# Substitutions in a minibinder against a Hyphomicrobiales glyoxalase

The target was a glyoxalase from Hyphomicrobiales.

Target sequence: MAVHKLDDAIHLFQDVLGFKLRRRLHIKGKKTGMVCADMVRNDMCFVLCQGTEPESQVSQLVQNYGVGLAHVALAVDDVSAAVNTLRARGLSFDTTIIEGPGLTQAFSSRCPNTGISFELIHRNGEEAFLENNVQELFEQLEQAGKY

Starting binder sequence: DPLRINVDVDVLKKQQVVVSRLTLTLILLAKAFKKSGVSAKEAKRKLKAFVKYEKKYNPTLDDVDIDVEVEEDEDGDISELKINIKPR

Backbone model:
């Protein structure tokens, strides 16, 4: 979820909506960065993101589409197979398949009508590997100019 | 029992992205509230607080009427989410 002010969004989710703050991250890309917070309730997780610079892809999302949900993650057993199947059915993907320790991901193109993109994800590692994969994901998206 | 969802959205093309994202987020929040045992009355209050937050940060929503209702079963638990969104 792309937000304008991370602390205001954390207050909403934690103090009003009853979510728990699991962690905060500062992700630095080559040119820009973002600060993120994981808000958790049961098996639901909202990742709140604020760009650190106006040129940040997250800041551009907020400027172009406002505060709101940016993508939805779908768990799959095999990301390459899922990408191939969905491409055959007409879904475009903005990135190559991103592989890191314990995580494989692909991102669909953003739908113009809903403003939402889909992420295909396969997890097979500990939470510590998720931090490194989030860093790599941000850097690839920054290079592609998509988020 | 699964959450029943009733959505009636009629908005201008310029409002469609922001409204679609809001609608999906309200559905996801209601599912989380139902799973964690939040009462229908409390869930309605929380969902309306989220709508107020979105209106604060999304001027596109100034021209949209948003009506959120949460129906309860006999025990006061969430049974149905109703969302009605139309231009002002």
């Amino acid at each position: 979820m792309a937000v304008h002010k991370l602390d205001d969004a954390i207050h909403l989710f934690q103090d009003v909506l009853g979510f728990k703050l699991r962690r905060r991250l500062h992700i630095k890309g080559k040119k820009t960065g973002m600060v993120c917070a994981d808000m958790v309730r049961n098996d639901m997780c909202f990742v709140l993101c604020q760009g650190t610079e106006p040129e940040s892809q997250v800041s551009q999302l907020v400027q172009n589409y406002g505060v709101g949900l940016a993508h939805v993650a779908l768990a799959v057993d095999d990301v390459s197979a899922a990408v191939n199947t969905l491409r055959a059915r007409g879904l475009s993907f903005d990135t190559t398949i991103i592989e890191g320790p314990g995580l494989t991901q692909a991102f669909s193109s953003r739908c113009p009508n809903t403003g939402i993109s889909f992420e295909l994800i396969h997890r097979n590692g500990e939470e510590a590997f998720l931090e490194n994969n989030v860093q790599e994901l941000f850097e690839q998206l920054e290079q592609a100019g998509k988020y | 029992d699964p959450l029943r969802i009733n959505v009636d959205v009629d908005v201008l093309k310029k409002q469609q992205v922001v409204v679609s994202r809001l609608t999906l987020t309200l559905i996801l929040l209601a599912k989380a509230f139902k799973k964690s045992g939040v009462s229908a009355k409390e869930a309605k209050r929380k969902l309306k607080a989220f709508v107020k937050y979105e209106k604060k940060y999304n001027p596109t929503l100034d021209d949209v009427d948003i009506d959120v209702e949460v129906e309860e079963d006999e025990d006061g638990d969430i049974s149905e989410l109703k969302i009605n969104i139309k231009p002002r």

Every structure and binding outcome described here was computed rather than measured.

## Q16E/L28G/E54N

With Q16E/L28G/E54N, binding was predicted to be comparable to that of the starting design. Leu28, on the binder's first helix, had rested against target Met44 and Phe46, whereas glycine only grazed Met44. Binder positions 16 and 54 were marginal before and after. The contacts did not explain why losing the leucine cost so little. The starting design was kept.

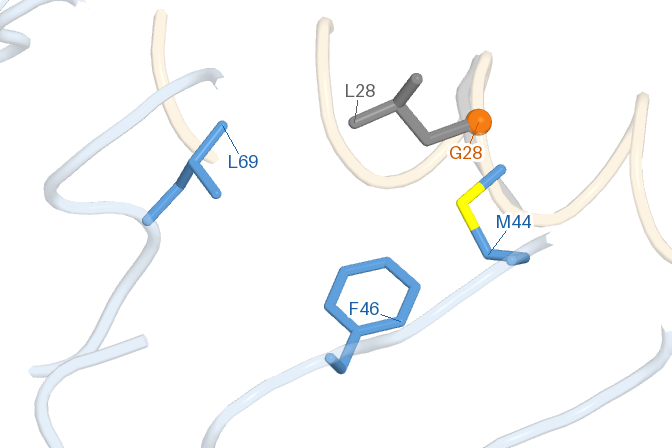
L28G beside target Met44, Phe46 and Leu69, with the old side chain gray, the new one orange and target residues blue. Each close-up shows one of several predicted models, with close polar atoms joined by dashes; only those that persist from model to model count as bonds in the text.

## V17L/L24Y/A32T

I'd call V17L/L24Y/A32T neutral for predicted binding, and it was not kept. On the first helix, Leu17 retained the valine's partners, Tyr24 traded target Leu69 for Thr114, Ile116 and Leu141, and Thr32 added target Arg41. Binder Arg21, however, lost its hydrogen bond to the target's Leu69 backbone, so gains and losses may have cancelled.

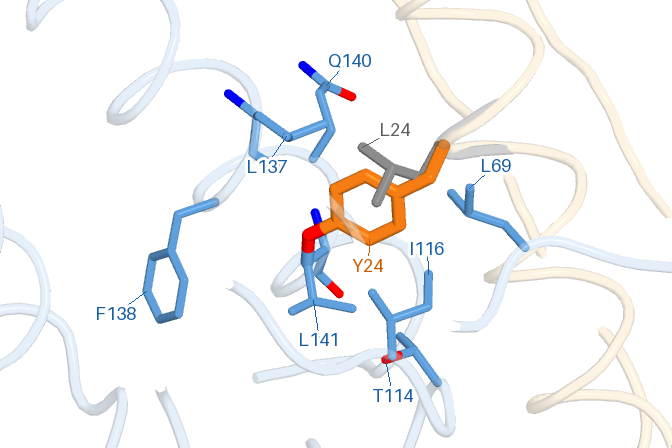
L24Y among target Leu69, Thr114, Ile116 and Leu141, with the old binder laid onto the new pose.

## K13D

Against the target, the K13D variant was predicted to perform on par with the starting design, which stayed. Neither side chain at this first-helix position made a lasting target contact, which probably made the charge reversal harmless.

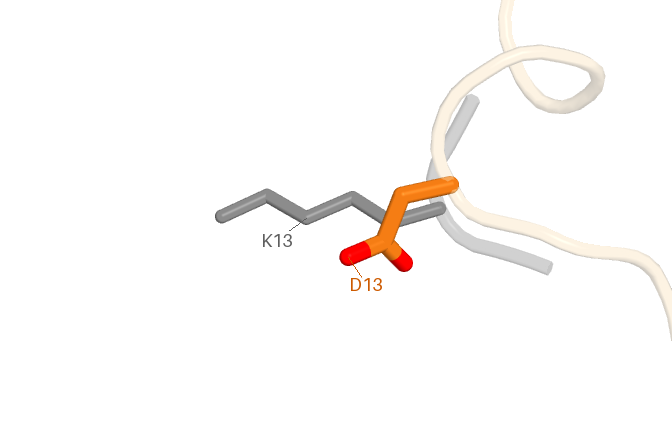
K13D, with no target residue near enough to draw.

## R21L/L24I/F33K

The R21L/L24I/F33K mutant looked like a large step backward in the predictions and was dropped. It could not be placed reliably, leaving only the old contacts as clues. Binder Arg21 had hydrogen-bonded to the backbone of target Tyr65, Gly66, Gly68 and Leu69, which a leucine side chain cannot do. Binder Leu24 and Phe33 had covered target Leu69 and Leu17, respectively. Lost hydrogen bonds, altered packing or a charge beside Leu17 could each have contributed.

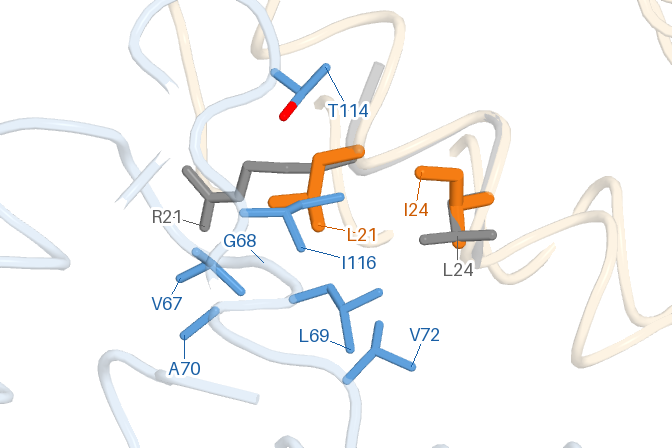
R21L and L24I near target Gly68, Leu69 and Ile116, with the variant laid onto the earlier pose.

## I5V/Y53W/E54H

What I5V/Y53W/E54H did to predicted binding was strengthen it, making this the best design so far. On the second helix, Trp53 kept the tyrosine's contacts with target Ala9, Leu12 and Val67 and added a hydrogen bond to Asp8. An indole suits such a spot, offering both a broad nonpolar face and an NH donor. Binder His54 bonded to the target's Val67 backbone, and binder Phe50 reached target Leu17. Val5, on the binder's first strand, made no stable contact. No substitution could be credited separately.

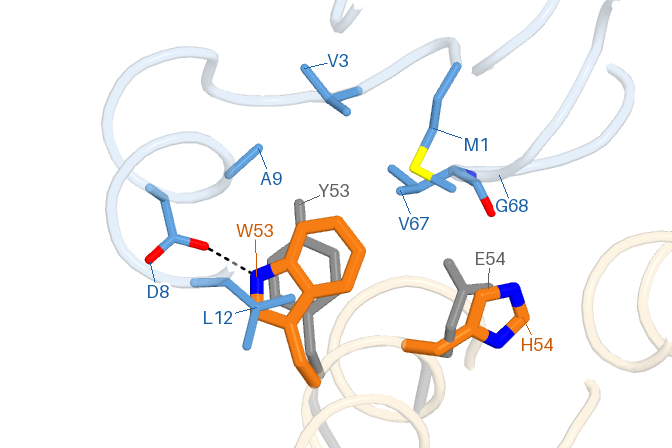
Y53W and E54H beside target Asp8, Ala9, Leu12 and Val67.

## Q16L/A32V/A49R/F50Q

With Q16L/A32V/A49R/F50Q, binding was expected to be far poorer, and the variant was discarded. No dependable complex emerged. Binder Phe50 had sat among target Met1, Leu12, Phe13 and Leu17, a greasy site ill suited to glutamine. That was a plausible cause, although the variant also put a charge near target Leu12 and Val16 and extra bulk against Met44.

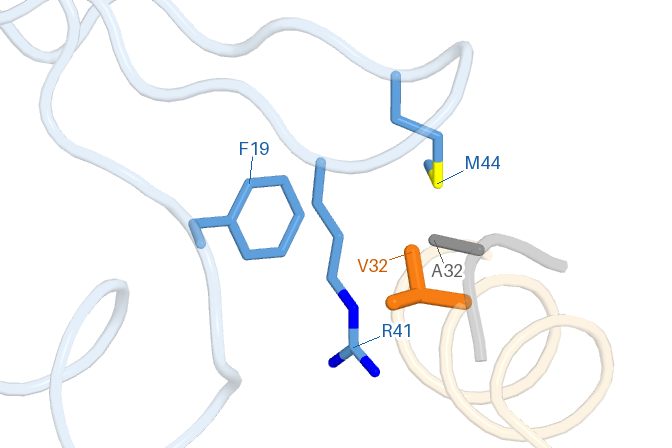
A32V beside target Phe19, Arg41 and Met44.

## Q16S/L28I/K46A/N58Q

I'd call Q16S/L28I/K46A/N58Q a loser for predicted binding, and it went no further. Binder Ser16 remained peripheral and Ile28 kept the leucine's partners. Ala46, on the second helix, gave up the lysine's hydrogen bond to the target's Val16 backbone and most of its contact with Leu17. In the binder loop, Gln58 still bonded to target Val67 but left Gly66, and binder Arg21 no longer lay against target Leu69. These losses may have added up.

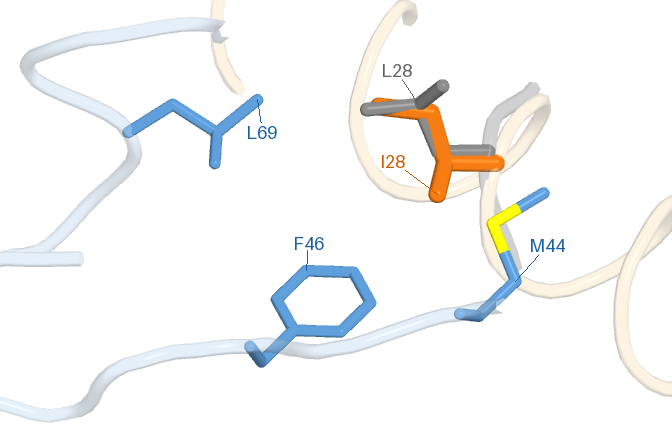
L28I beside target Met44, Phe46 and Leu69.

## L29N

The L29N variant was predicted to perform far worse than the best design so far and was rejected. Leu29, on the first helix, had nestled against target Leu17, Phe19 and Phe46, and with asparagine there was no convincing binding mode. The two side chains are similar in size, so the likely problem was burying a polar amide in a hydrophobic patch.

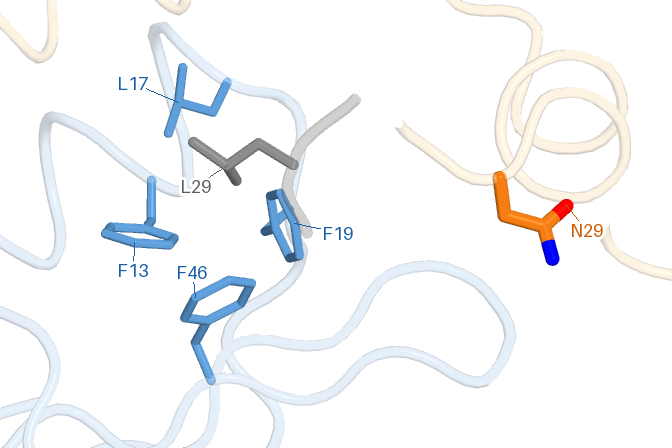
L29N near target Phe13, Leu17, Phe19 and Phe46, with the variant laid onto the earlier pose.

## T25M/K46W/Y57H

Honestly, the modelled T25M/K46W/Y57H mutant looked like a step backward, and it was set aside. Binder Met25 exchanged target Phe46 for Met1, Gly68 and Leu69. Binder His57 kept the hydrogen bond to target Asp8 but packed less against it. Trp46 only skimmed the target and lost the bond to its Val16 backbone. Replacing binder Lys46 had again accompanied a decline, though again not in isolation.

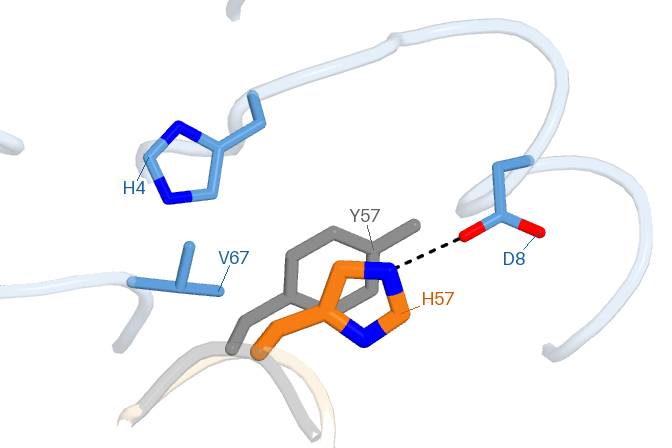
Y57H beside target His4, Asp8 and Val67.

## T25I/K35R/F50V/N58K

T25I/K35R/F50V/N58K weakened predicted binding sharply and was not retained. It gave no trustworthy pose. Valine was probably too small to fill the site of binder Phe50, but the other substitutions also removed working residues: Thr25 against target Phe46, Lys35 in a salt bridge with target Asp43, and Asn58 bonded to the target's Val67 backbone.

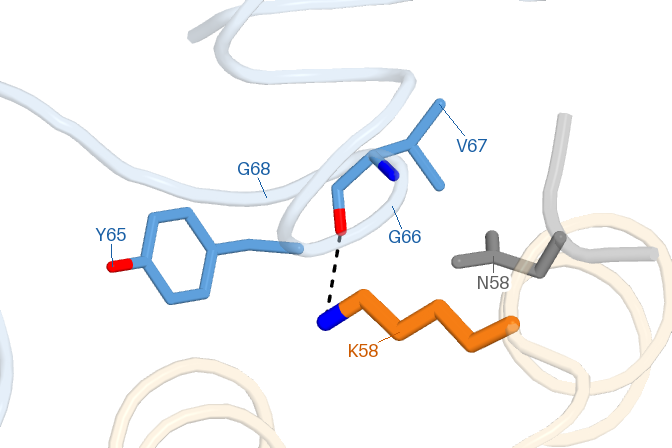
N58K beside target Tyr65, Gly66, Val67 and Gly68.

## S36D/A49F/H54V/K56F

With S36D/A49F/H54V/K56F, computed binding was comparable, so the best design so far stood. Binder Asp36 formed a salt bridge with target Arg41 and a hydrogen bond to Asn42, while binder Phe49 settled onto target Leu12 and Val16. Binder Val54 lost the histidine's hydrogen bond, and Phe56 found no steady partner. The new contacts brought no net gain, perhaps because that loss offset them.

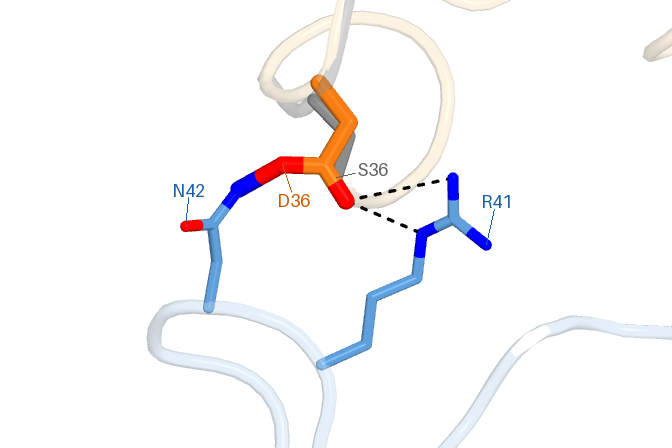
S36D beside target Arg41 and Asn42.

## L24F

I'd call L24F neutral for predicted binding, and leucine stayed. The ring met the same target residues, Leu69 and Ile116, while binder Val17 lost contact with target Thr114. Here the larger side chain gained no additional partner.

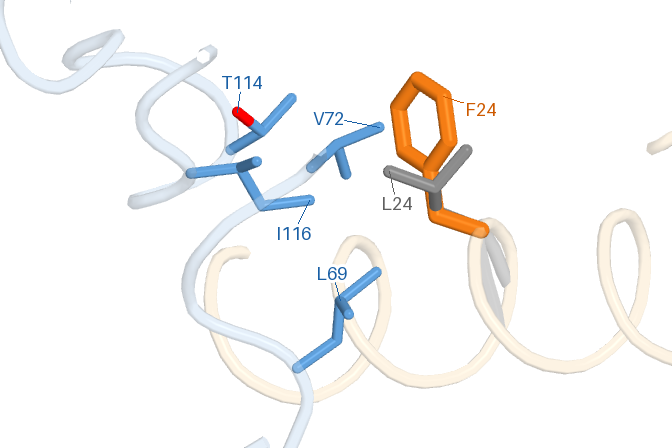
L24F beside target Leu69, Val72, Thr114 and Ile116.

## A32I/K56L/Y57P

Against the target, the A32I/K56L/Y57P variant was predicted to perform worse than the best design so far and was dropped. Binder Ile32 reached target Phe19, Arg41 and Phe46 as well as Met44, but binder Thr25 and Lys35 lost packing, as though the bulk had propped the helix away. Leu56 did not engage the target. Pro57 lost target His4 and Asp8 and may also have distorted the end of the second helix.

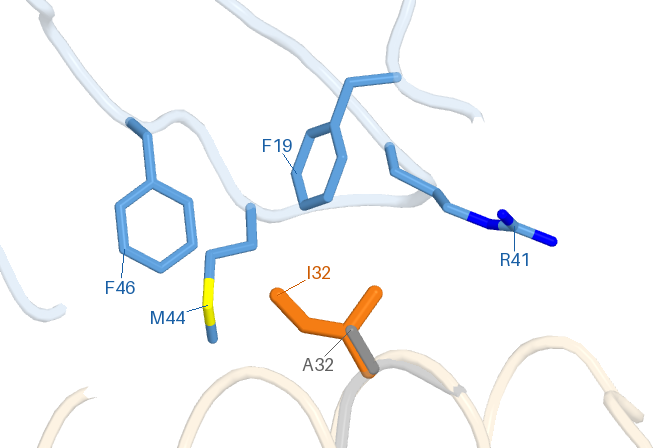
A32I among target Phe19, Arg41, Met44 and Phe46, with the old binder laid onto the new pose.

## D1S/L24F/F33Y/F50Y

The D1S/L24F/F33Y/F50Y mutant looked like an improvement in the predictions and became the best design so far. Binder Phe24 now reached beyond target Leu69 and Ile116 to Val72, Phe118, Leu137 and Leu141. Binder Tyr33, with its added hydroxyl, hydrogen-bonded to the target's Leu17 backbone and leaned on Arg41. Tyr50 kept the phenylalanine's partners except target Phe13, and Ser1 stayed out of the interface. Elsewhere, binder Val5 met target Gln140 and binder His54 lost its hydrogen bond. Since L24F alone had been neutral, the gain presumably needed at least one of the other substitutions.

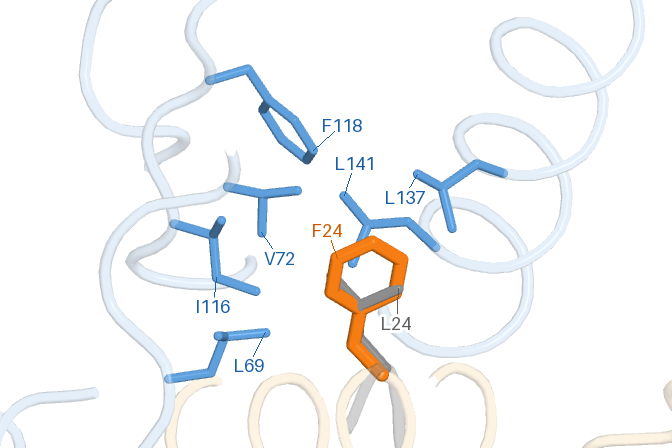
L24F among target Leu69, Val72, Ile116, Phe118, Leu137 and Leu141, with the old binder laid onto the new pose.

## D10E/F24M/I27M/Y57Q

D10E/F24M/I27M/Y57Q left predicted binding about as it was and was not adopted. Binder Met24 retained only target Leu69 and Ile116, Gln57 retained only target Val67, and binder Glu10 and Met27 had no stable partners. The contacts did not explain this tolerance, which argued against either aromatic ring being indispensable.

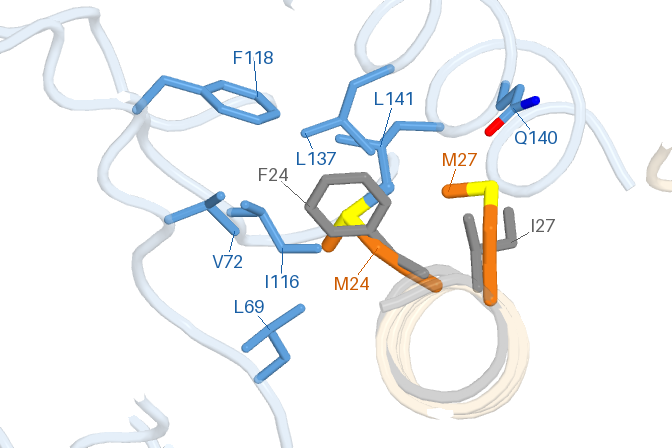
F24M and I27M near target Leu69, Ile116, Gln140 and Leu141.

## R21K

With R21K, binding was predicted to be better, and the substitution was carried forward. By this stage, binder Arg21 had been touching target Leu69 and Ile116 and bonding only to the Leu69 backbone. Lysine kept that bond, added another to the target's Gly115 backbone, and lay along Tyr65, Gly68 and Leu69. Binder Val17 also gained target Asn113. The compact ammonium group may have fitted between these loops' carbonyls better than the broad guanidinium.

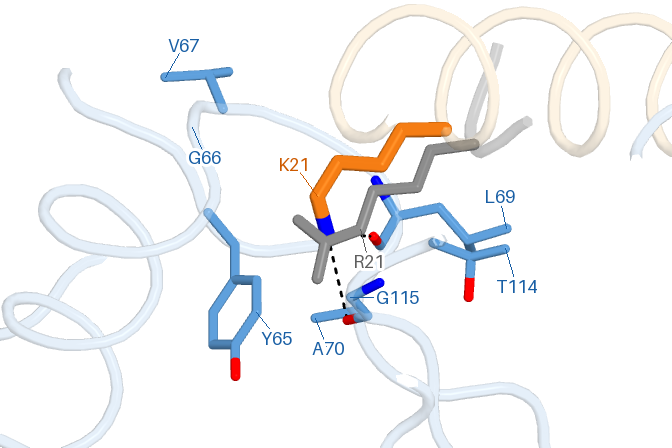
R21K beside target Tyr65, Leu69 and Gly115.

## The final design and what the predictions favored

The best design overall combined D1S/I5V/R21K/L24F/F33Y/F50Y/Y53W/E54H. It was predicted to bind far better than the start, with a confidently modelled interface.

Final binder sequence: SPLRVNVDVDVLKKQQVVVSKLTFTLILLAKAYKKSGVSAKEAKRKLKAYVKWHKKYNPTLDDVDIDVEVEEDEDGDISELKINIKPR

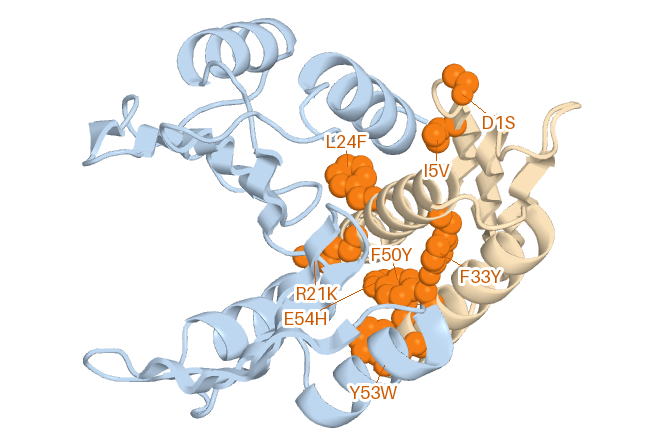
The final complex, with the target pale blue, the binder pale orange and side chains that differ from the start as orange spheres.

On the binder's first helix, the clearest preferences came from single substitutions. The predictions favored hydrophobic Leu29 against target Leu17, Phe19 and Phe46, and Lys21 donating hydrogen bonds to the target's loop backbone. Combined substitutions supported an aromatic residue at binder position 50, along with Tyr33 and Trp53, which paired packing with hydrogen bonding. They also favored keeping binder Lys46 and Asn58, both bonded to target backbone, and a small residue at position 32. Binder position 24 accepted several large, mostly nonpolar side chains.

The predictions argued against a polar residue at binder position 29 and, less directly, against leucine at 21, lysine at 33, a small or polar nonaromatic residue at 50, and proline at 57. Extra contacts alone did not reliably help. The favored designs kept the target's hydrophobic patches covered while placing hydrogen-bond donors beside its exposed backbone and Asp8.